# Reading a minibinder's interface with phosphoglycerate mutase

The surface this binder covers on Paenibacillus elgii phosphoglycerate mutase has two parts: the exposed face of a helix, and a neighbouring patch of loops that includes the C-terminal tail.

Target sequence: MQTIYLIRHAQATGQGPDAALTPQGEVQAAILADLLHAFPVDAVVSSPYLRAMQTIRPLAQRAGLSVTTDDRLQERVLSTLDLPNWRDLLKRSFEEPDWSAEGGESGRTAMNRGVSVLRDILRTEGQRHIAVVTHGNLMTLMLQAFDSSFGYDRWERLANPDVYRLLFDQGQFQRLDRLEMTQSP

Starting binder, 64 residues: MTPIERVFADYPEEELNKLFAELYAGFRKMGMSEATARRHINRLVEEAGRVSGHPDLKFDFSKH

Computed backbone of the complex, before any changes:
Amino acid sequence: MQTIYLIRHAQATGQGPDAALTPQGEVQAAILADLLHAFPVDAVVSSPYLRAMQTIRPLAQRAGLSVTTDDRLQERVLSTLDLPNWRDLLKRSFEEPDWSAEGGESGRTAMNRGVSVLRDILRTEGQRHIAVVTHGNLMTLMLQAFDSSFGYDRWERLANPDVYRLLFDQGQFQRLDRLEMTQSP
Amino acid sequence: MTPIERVFADYPEEELNKLFAELYAGFRKMGMSEATARRHINRLVEEAGRVSGHPDLKFDFSKH
Repeated sequence: MQTIYLIRHAQATGQGPDAALTPQGEVQAAILADLLHAFPVDAVVSSPYLRAMQTIRPLAQRAGLSVTTDDRLQERVLSTLDLPNWRDLLKRSFEEPDWSAEGGESGRTAMNRGVSVLRDILRTEGQRHIAVVTHGNLMTLMLQAFDSSFGYDRWERLANPDVYRLLFDQGQFQRLDRLEMTQSP
Repeated sequence: MTPIERVFADYPEEELNKLFAELYAGFRKMGMSEATARRHINRLVEEAGRVSGHPDLKFDFSKH
């Protein structure tokens, strides 16, 4: 049995690779570490973007874990153009998995690179509870690979941070749920 | 100094209520119950009061 905790980064100042967490995001990252301490996380894989690394750093430090980065966890590129109708295009991209806007990734391409990270993690012996930190758009596509109800509406409702738990038995997907943050000291 | 203490030490004091309101809304969006979210905010308010030298600092949940 392996559990993957798929995590959207905390609130950030922007979208670029060097955009940092806001002060709210820094507090959110610390609270996330407190909440996830109740679970036996034994490995961390993150997007190399600063905000993703910052989101998981408090948990990693508390647990004595190093953070492995993987470029496949970077945010989905919808387009290389600054498109005023990008929300309509994003919605289309969830509905038409092979369609892409100019310079962008199709939903299928982004989903496949994100899921390939999960596949590699599931082949790694000795890791049973793995935190995976990524971005809202890619996270939604990765979840959609296991539950077709994930699309534009679910993307819009994601929080910063947000955590979904995926359970696998011998590499086979069993279920997912949104992690309930109900524990209190 | 903890990461949370560092945030409060540097945060503009006059903006603290706005910070707590935004954090509360975020915790609720994450799926925390009202009771759990209030408990976390009250601890953060207490911490901010200690760091800023305002031990009587309060947050009014009735407006949120």

The target helix presents P23, Q24, E26, V27, A30 and I31, and all three binder helices touch it. The end of binder helix 2 reaches the other patch, around target R157 to P161, R178 and M181.

Every structure and outcome here is computed, so a model's prediction, not an assay, settles each question. Each mutant is made from the current lead and compared with it.

## The target helix and the loop beside it

Binder L19 rests on target Q24, and binder F27 on target I31. What happens to affinity when L19I/F27W is introduced?

Result: Predicted affinity falls. The binder shifts, with I19 against target P23, Q24 and V27, and W27 against T182 instead of I31. Helix 1 gains contacts, but binder K29 loses target R157, A159 and R178. The larger indole may not fit the phenylalanine's place, though either change could be responsible.

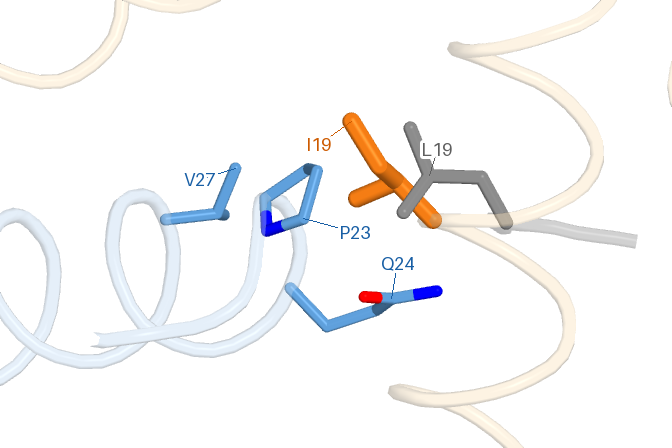
L19I beside target P23, Q24 and V27, with the old side chain gray, the new one orange and target residues blue. Each close-up shows one of several predicted models, with close polar atoms joined by dashes; the text follows the consensus of the predictions, so the two can differ.

Binder K29 lies against target R157 and A159, hydrogen-bonds to the backbone of L158, and bonds through its own backbone to R178. Binder R39 has no steady partner. Could K29V/R39L weaken the interaction?

Result: Yes, it is predicted to weaken it greatly, and the binder finds no reliable placement. Valine has neither lysine's reach nor its amino group, a plausible cause, although R39L may contribute.

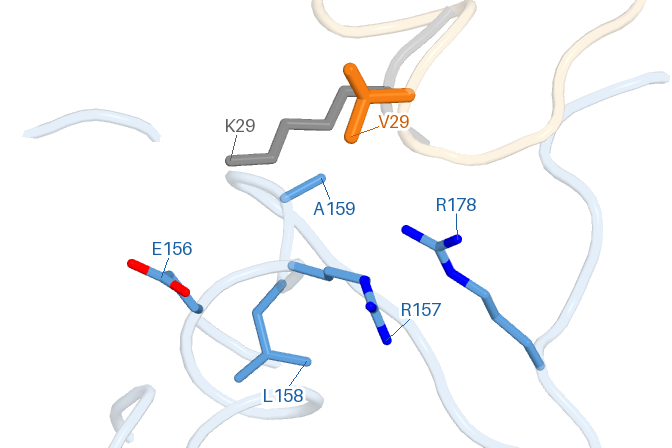
K29V near target E156, R157, L158, A159 and R178.

Binder Y11, in a loop, covers target P23, while F27 meets I31. Would you expect Y11R/F27W to help the binder engage?

Result: No, it should hinder engagement severely. The model cannot place this mutant with confidence, so there are no new contacts to read. Tryptophan at 27 now appears in two setbacks, which makes it a suspect, but it is never tested alone.

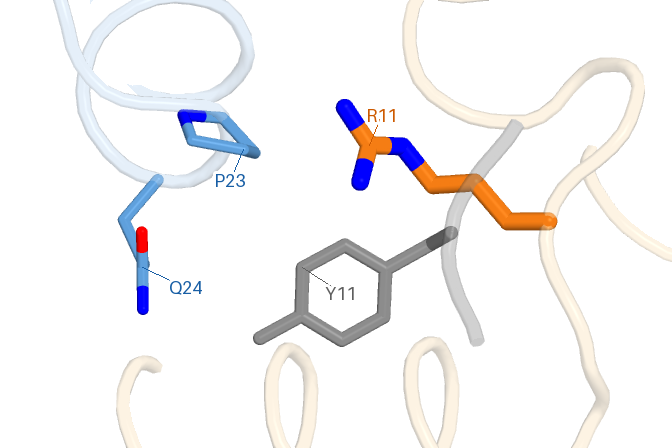
Y11R near target P23 and Q24.

## Around target I31 and the C-terminal tail

Binder I4 sits on target A30, and binder H40, in helix 3, only grazes target I31 and L35. How does affinity respond to I4V/H40I?

Result: Predicted affinity rises sharply, and this mutant becomes the current lead. V4 just brushes A30, while I40 settles against I31. Replacing a polar ring with a branched hydrocarbon probably suits this nonpolar spot, though the two changes share the credit.

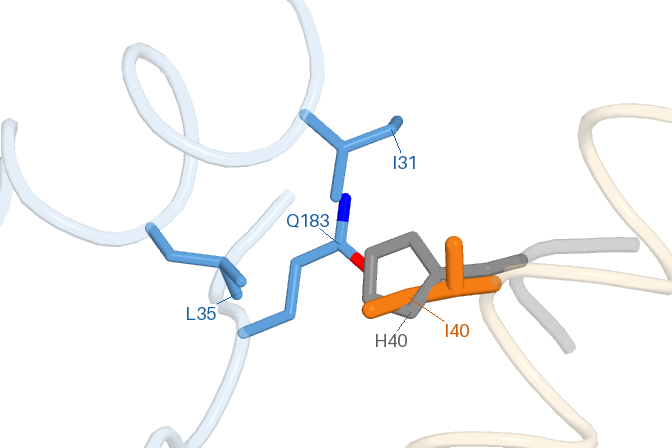
H40I with target I31, L35 and Q183.

In the current lead, binder T36 contacts target T182, and binder R39 contacts Q183. Could T36I/R39Y weaken the interaction?

Result: Yes, a large loss is predicted, with no trustworthy bound arrangement. Added bulk at 36 or a rigid ring at 39 might crowd the tail, but we have no contacts to check that against.

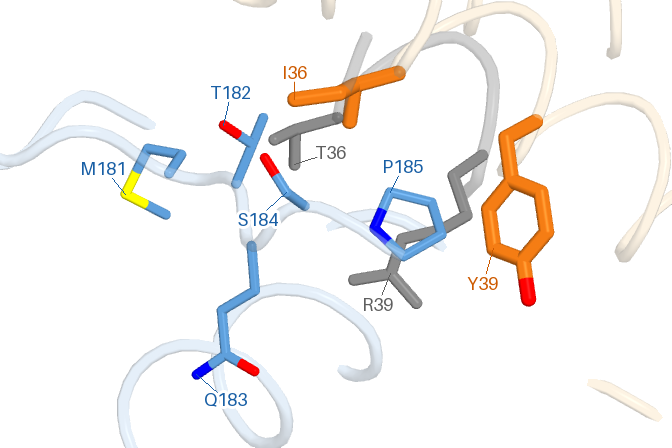
T36I/R39Y beside the target tail, M181 to P185.

Binder L23 lies across target Q24 and V27. Would you expect L23F to help?

Result: No, it should hinder binding. F23 keeps both partners and adds Q28, but binder V7 loses target E26, Y11 loses P23, and E22 loses its hydrogen bond to Q24. The ring seems to prop the neighbouring surfaces apart, costing more than it gains.

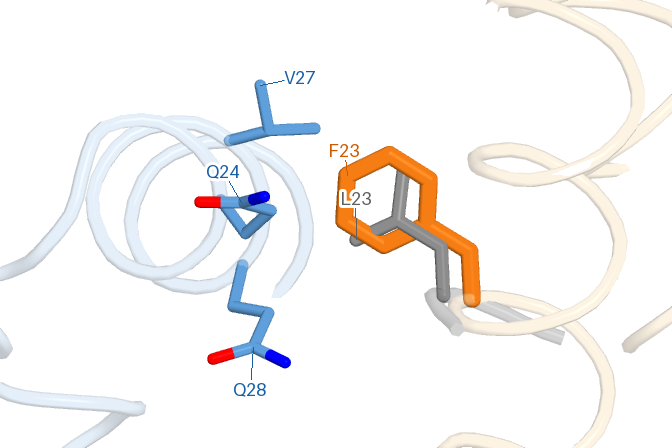
L23F against target Q24, V27 and Q28.

Binder V4 skims target A30, and I40 leans on I31. What does V4I/I40S do to affinity?

Result: Predicted affinity falls steeply. I4 regains its packing on A30, but S40 holds no lasting contact, and binder V7 leaves target P23. Restoring the A30 contact is not enough, which suggests that nonpolar cover for I31 matters more.

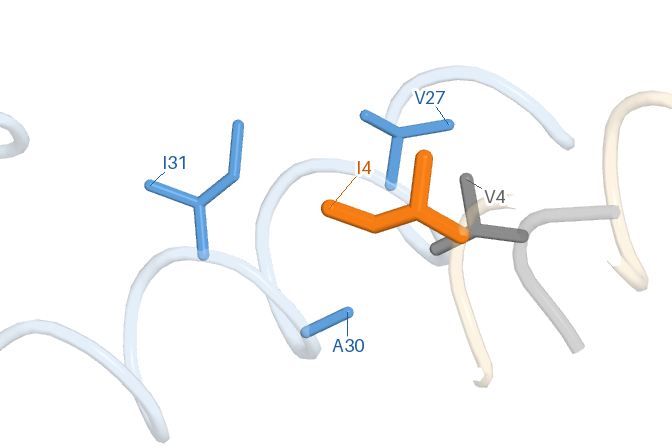
V4I near target V27, A30 and I31.

Binder F27 touches target I31, and T36 touches T182. Might F27Y/T36Y weaken the interaction?

Result: Yes, it likely weakens it a great deal. Y27 stays on I31, and Y36 spreads over target L35, M181 and T182, so lost contacts do not explain this. A poorly accommodated hydroxyl at 27 or crowding at 36 is possible.

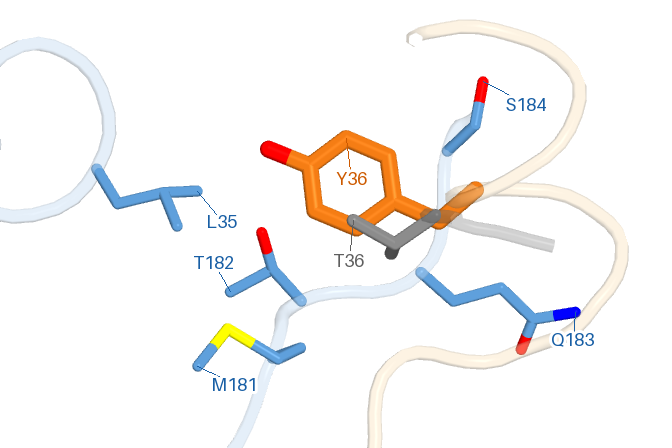
T36Y with target L35 and M181 to S184.

Consider binder T36 on target T182 together with I40 on I31. Should T36S/I40Q help the binder engage?

Result: No, the prediction is much poorer engagement. S36 hardly reaches T182, and Q40 leaves I31 for glancing contact with T182 and Q183. Binder E22 gains packing on target Q24, but both changes remove nonpolar surface, which probably outweighs it.

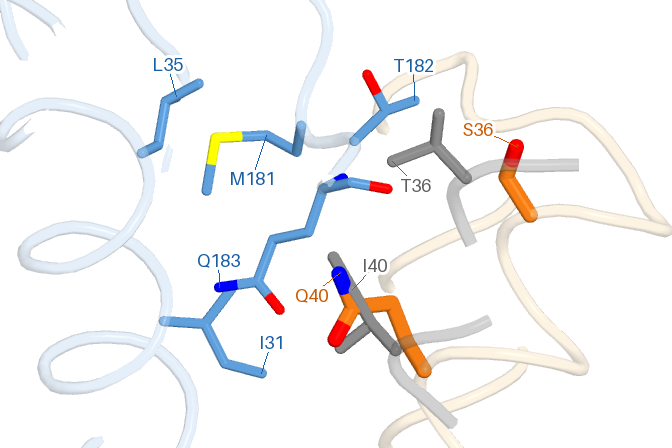
T36S/I40Q among target I31, L35, M181, T182 and Q183.

Return to binder K29, with its packing on target R157 and A159 and its hydrogen bonds to L158 and R178. What happens to affinity with K29R alone?

Result: Predicted affinity drops sharply, and no dependable pose emerges. The charge is unchanged, so charge alone is insufficient. The site probably suits lysine's compact amino tip better than arginine's broad guanidinium group.

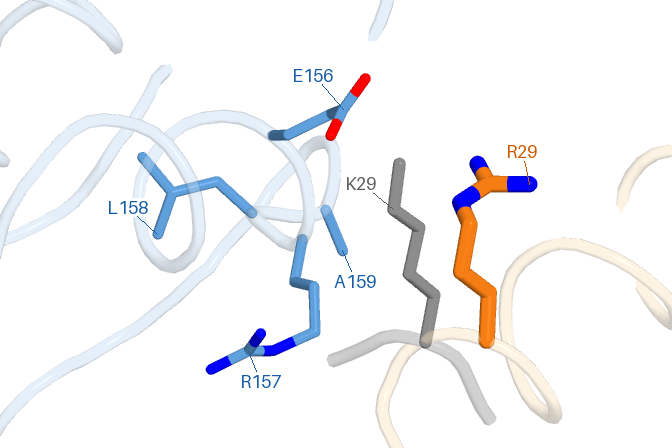
K29R near target E156, R157, L158 and A159.

Binder I40 covers target I31, while binder R43 only just reaches Q183. Could I40Q/R43K weaken the interaction?

Result: Yes, it is expected to weaken it markedly. K43 keeps the faint Q183 contact and E22 again gains packing on Q24, but Q40 trades I31 for T182. Every polar replacement for I40 has given up I31 and fared much worse, although each comes with a second change.

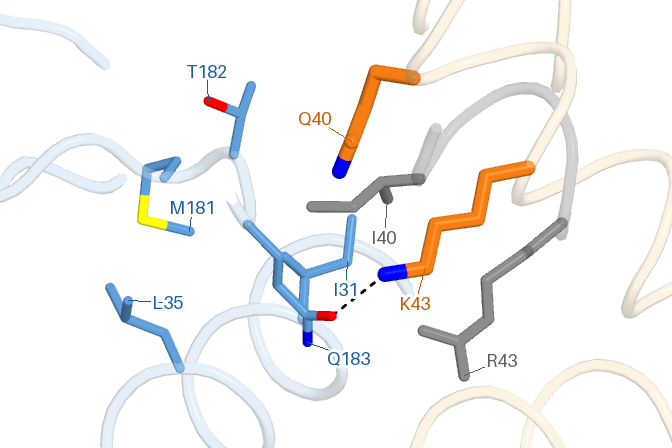
I40Q/R43K with target I31, L35, M181, T182 and Q183.

Binder T36 rests on target T182, and binder S52 has no consistent target contact. Would you expect T36V/S52T to help?

Result: Yes, it should help, and this mutant becomes the current lead. V36 still meets T182, and T52 remains without a partner. Valine keeps threonine's shape while exchanging a hydroxyl for a methyl, so it may pack better without crowding. An indirect effect of S52T remains possible.

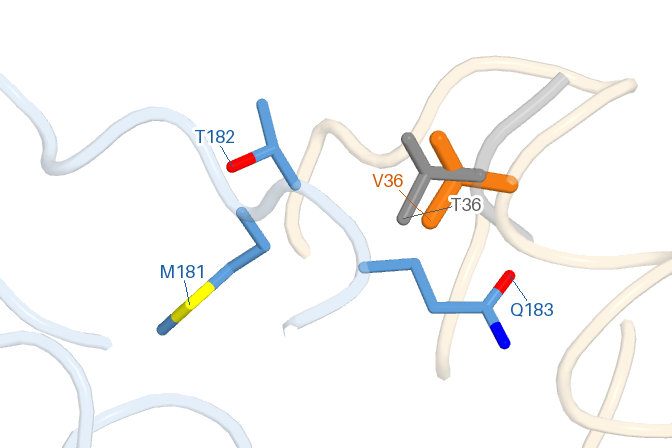
T36V beside target M181, T182 and Q183.

## The binder's loops and helix ends

Binder Y11 lies over target P23. What happens to affinity when Y11M is introduced?

Result: Predicted affinity holds about steady, and the current lead keeps Y11. M11 also lies on P23, suggesting that this proline needs nonpolar cover but no particular ring or hydroxyl.

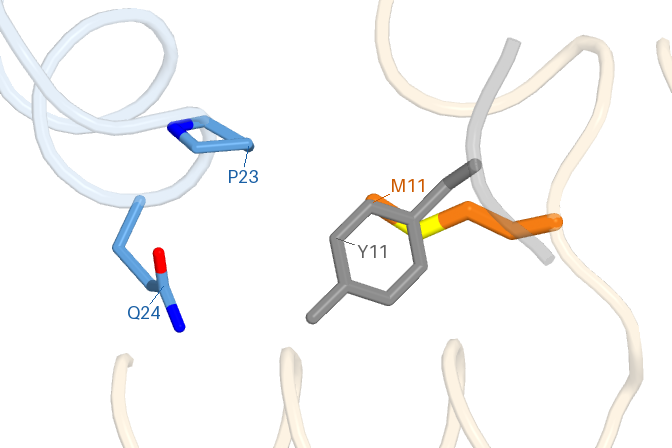
Y11M near target P23 and Q24.

Binder K29 holds target R157, L158, A159 and R178, while binder L44 sits on V27 and I31. Could K29R/L44Q weaken the interaction?

Result: Yes, a large weakening is predicted. R29 makes no stable contact, and its neighbour M30 loses target P161 and M181. Q44 keeps both partners. Along the target helix, binder V4, F8 and L19 gain contacts while V7 loses V27. Since K29R is damaging alone, it could account for this, leaving the effect of L44Q uncertain.

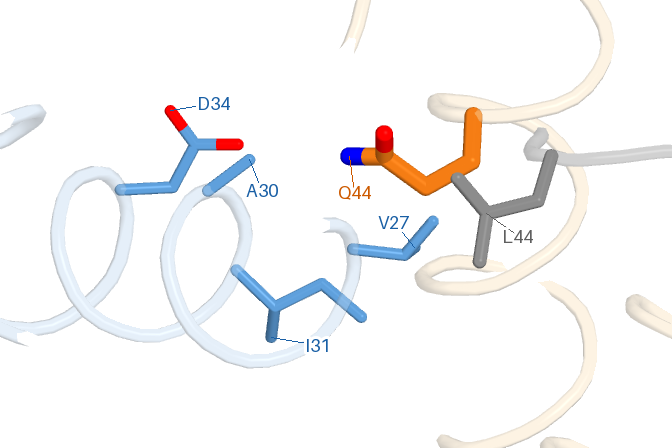
L44Q with target V27, A30, I31 and D34.

Binder E22 packs against and hydrogen-bonds to target Q24, and binder M30 nestles among A159, P161 and M181. Would E22Q/M30P help the binder engage?

Result: No, it should hinder engagement badly. Q22 preserves the Q24 contacts, but P30 touches only R157. The binder moves: its P3 gains target A30, A33 and P58, while its V7 loses P23, E26 and V27. Proline is the likelier cause, since it lacks methionine's reach and can distort the end of helix 2.

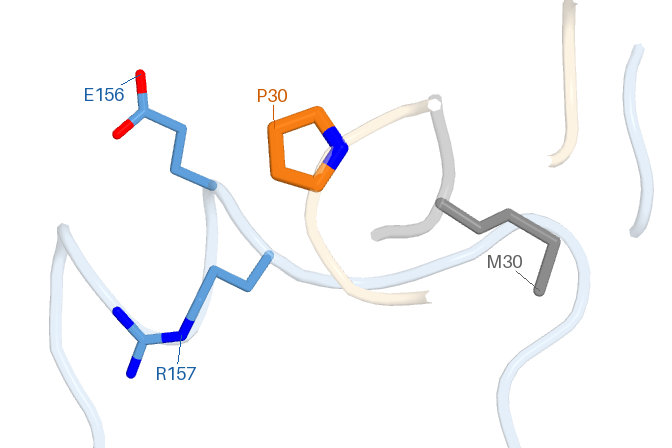
M30P near target E156 and R157, with the old binder laid onto the new pose.

Binder H54 sits in a loop with no lasting target contact. How does affinity respond to H54N?

Result: Predicted affinity rises, and this mutant becomes the current lead. N54 has no steady partner either, so the contacts offer no explanation. Asparagine might favor the loop's local shape.

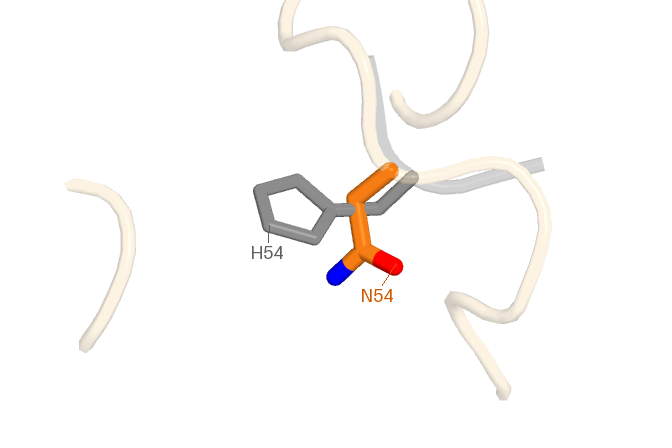
H54N, with no target residue close enough to be drawn.

## What this target wants

The best design carries I4V/T36V/H40I/S52T/H54N. Its interface is modelled with confidence, and it is predicted to bind far better than the starting binder.

Final binder: MTPVERVFADYPEEELNKLFAELYAGFRKMGMSEAVARRIINRLVEEAGRVTGNPDLKFDFSKH

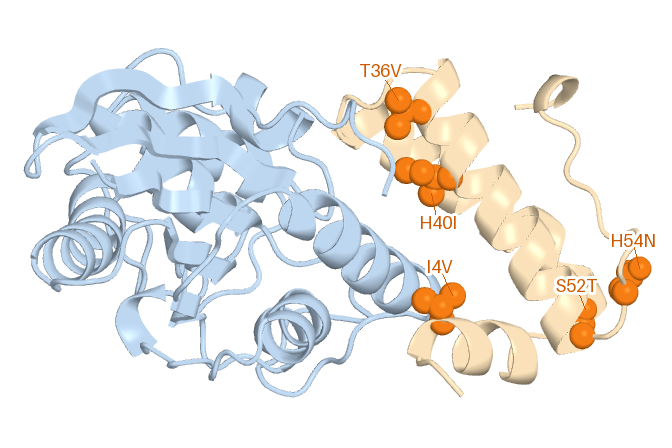
The final complex, with the target pale blue, the binder pale orange and side chains that differ from the start as orange spheres.

Along the target helix, the predictions favor nonpolar side chains of measured size. Binder V4, V7, L23 and L44 gather around target V27, while F27 and I40 cover I31. Binder L19 and the hydrogen-bonding E22 meet Q24, and either tyrosine or methionine at 11 can cover P23.

At the loop patch, they favor lysine at binder position 29, bonded to the backbone of target L158, with M30 reaching A159, P161 and M181. Along the tail, binder M32 meets M181, a compact V36 meets T182, R39 rests on S184, and R43 hydrogen-bonds to the backbone of P185. Binder T52 and N54 are retained without any steady target contact.

The clearest changes to avoid are K29R and L23F, each unfavorable alone. Paired changes also argue, less directly, against polar residues at 40, larger rings at 27, valine at 29, proline at 30, and either shrinking or enlarging position 36. Against this target, the predictions favor a close fit that preserves both patches over extra bulk that reaches more residues.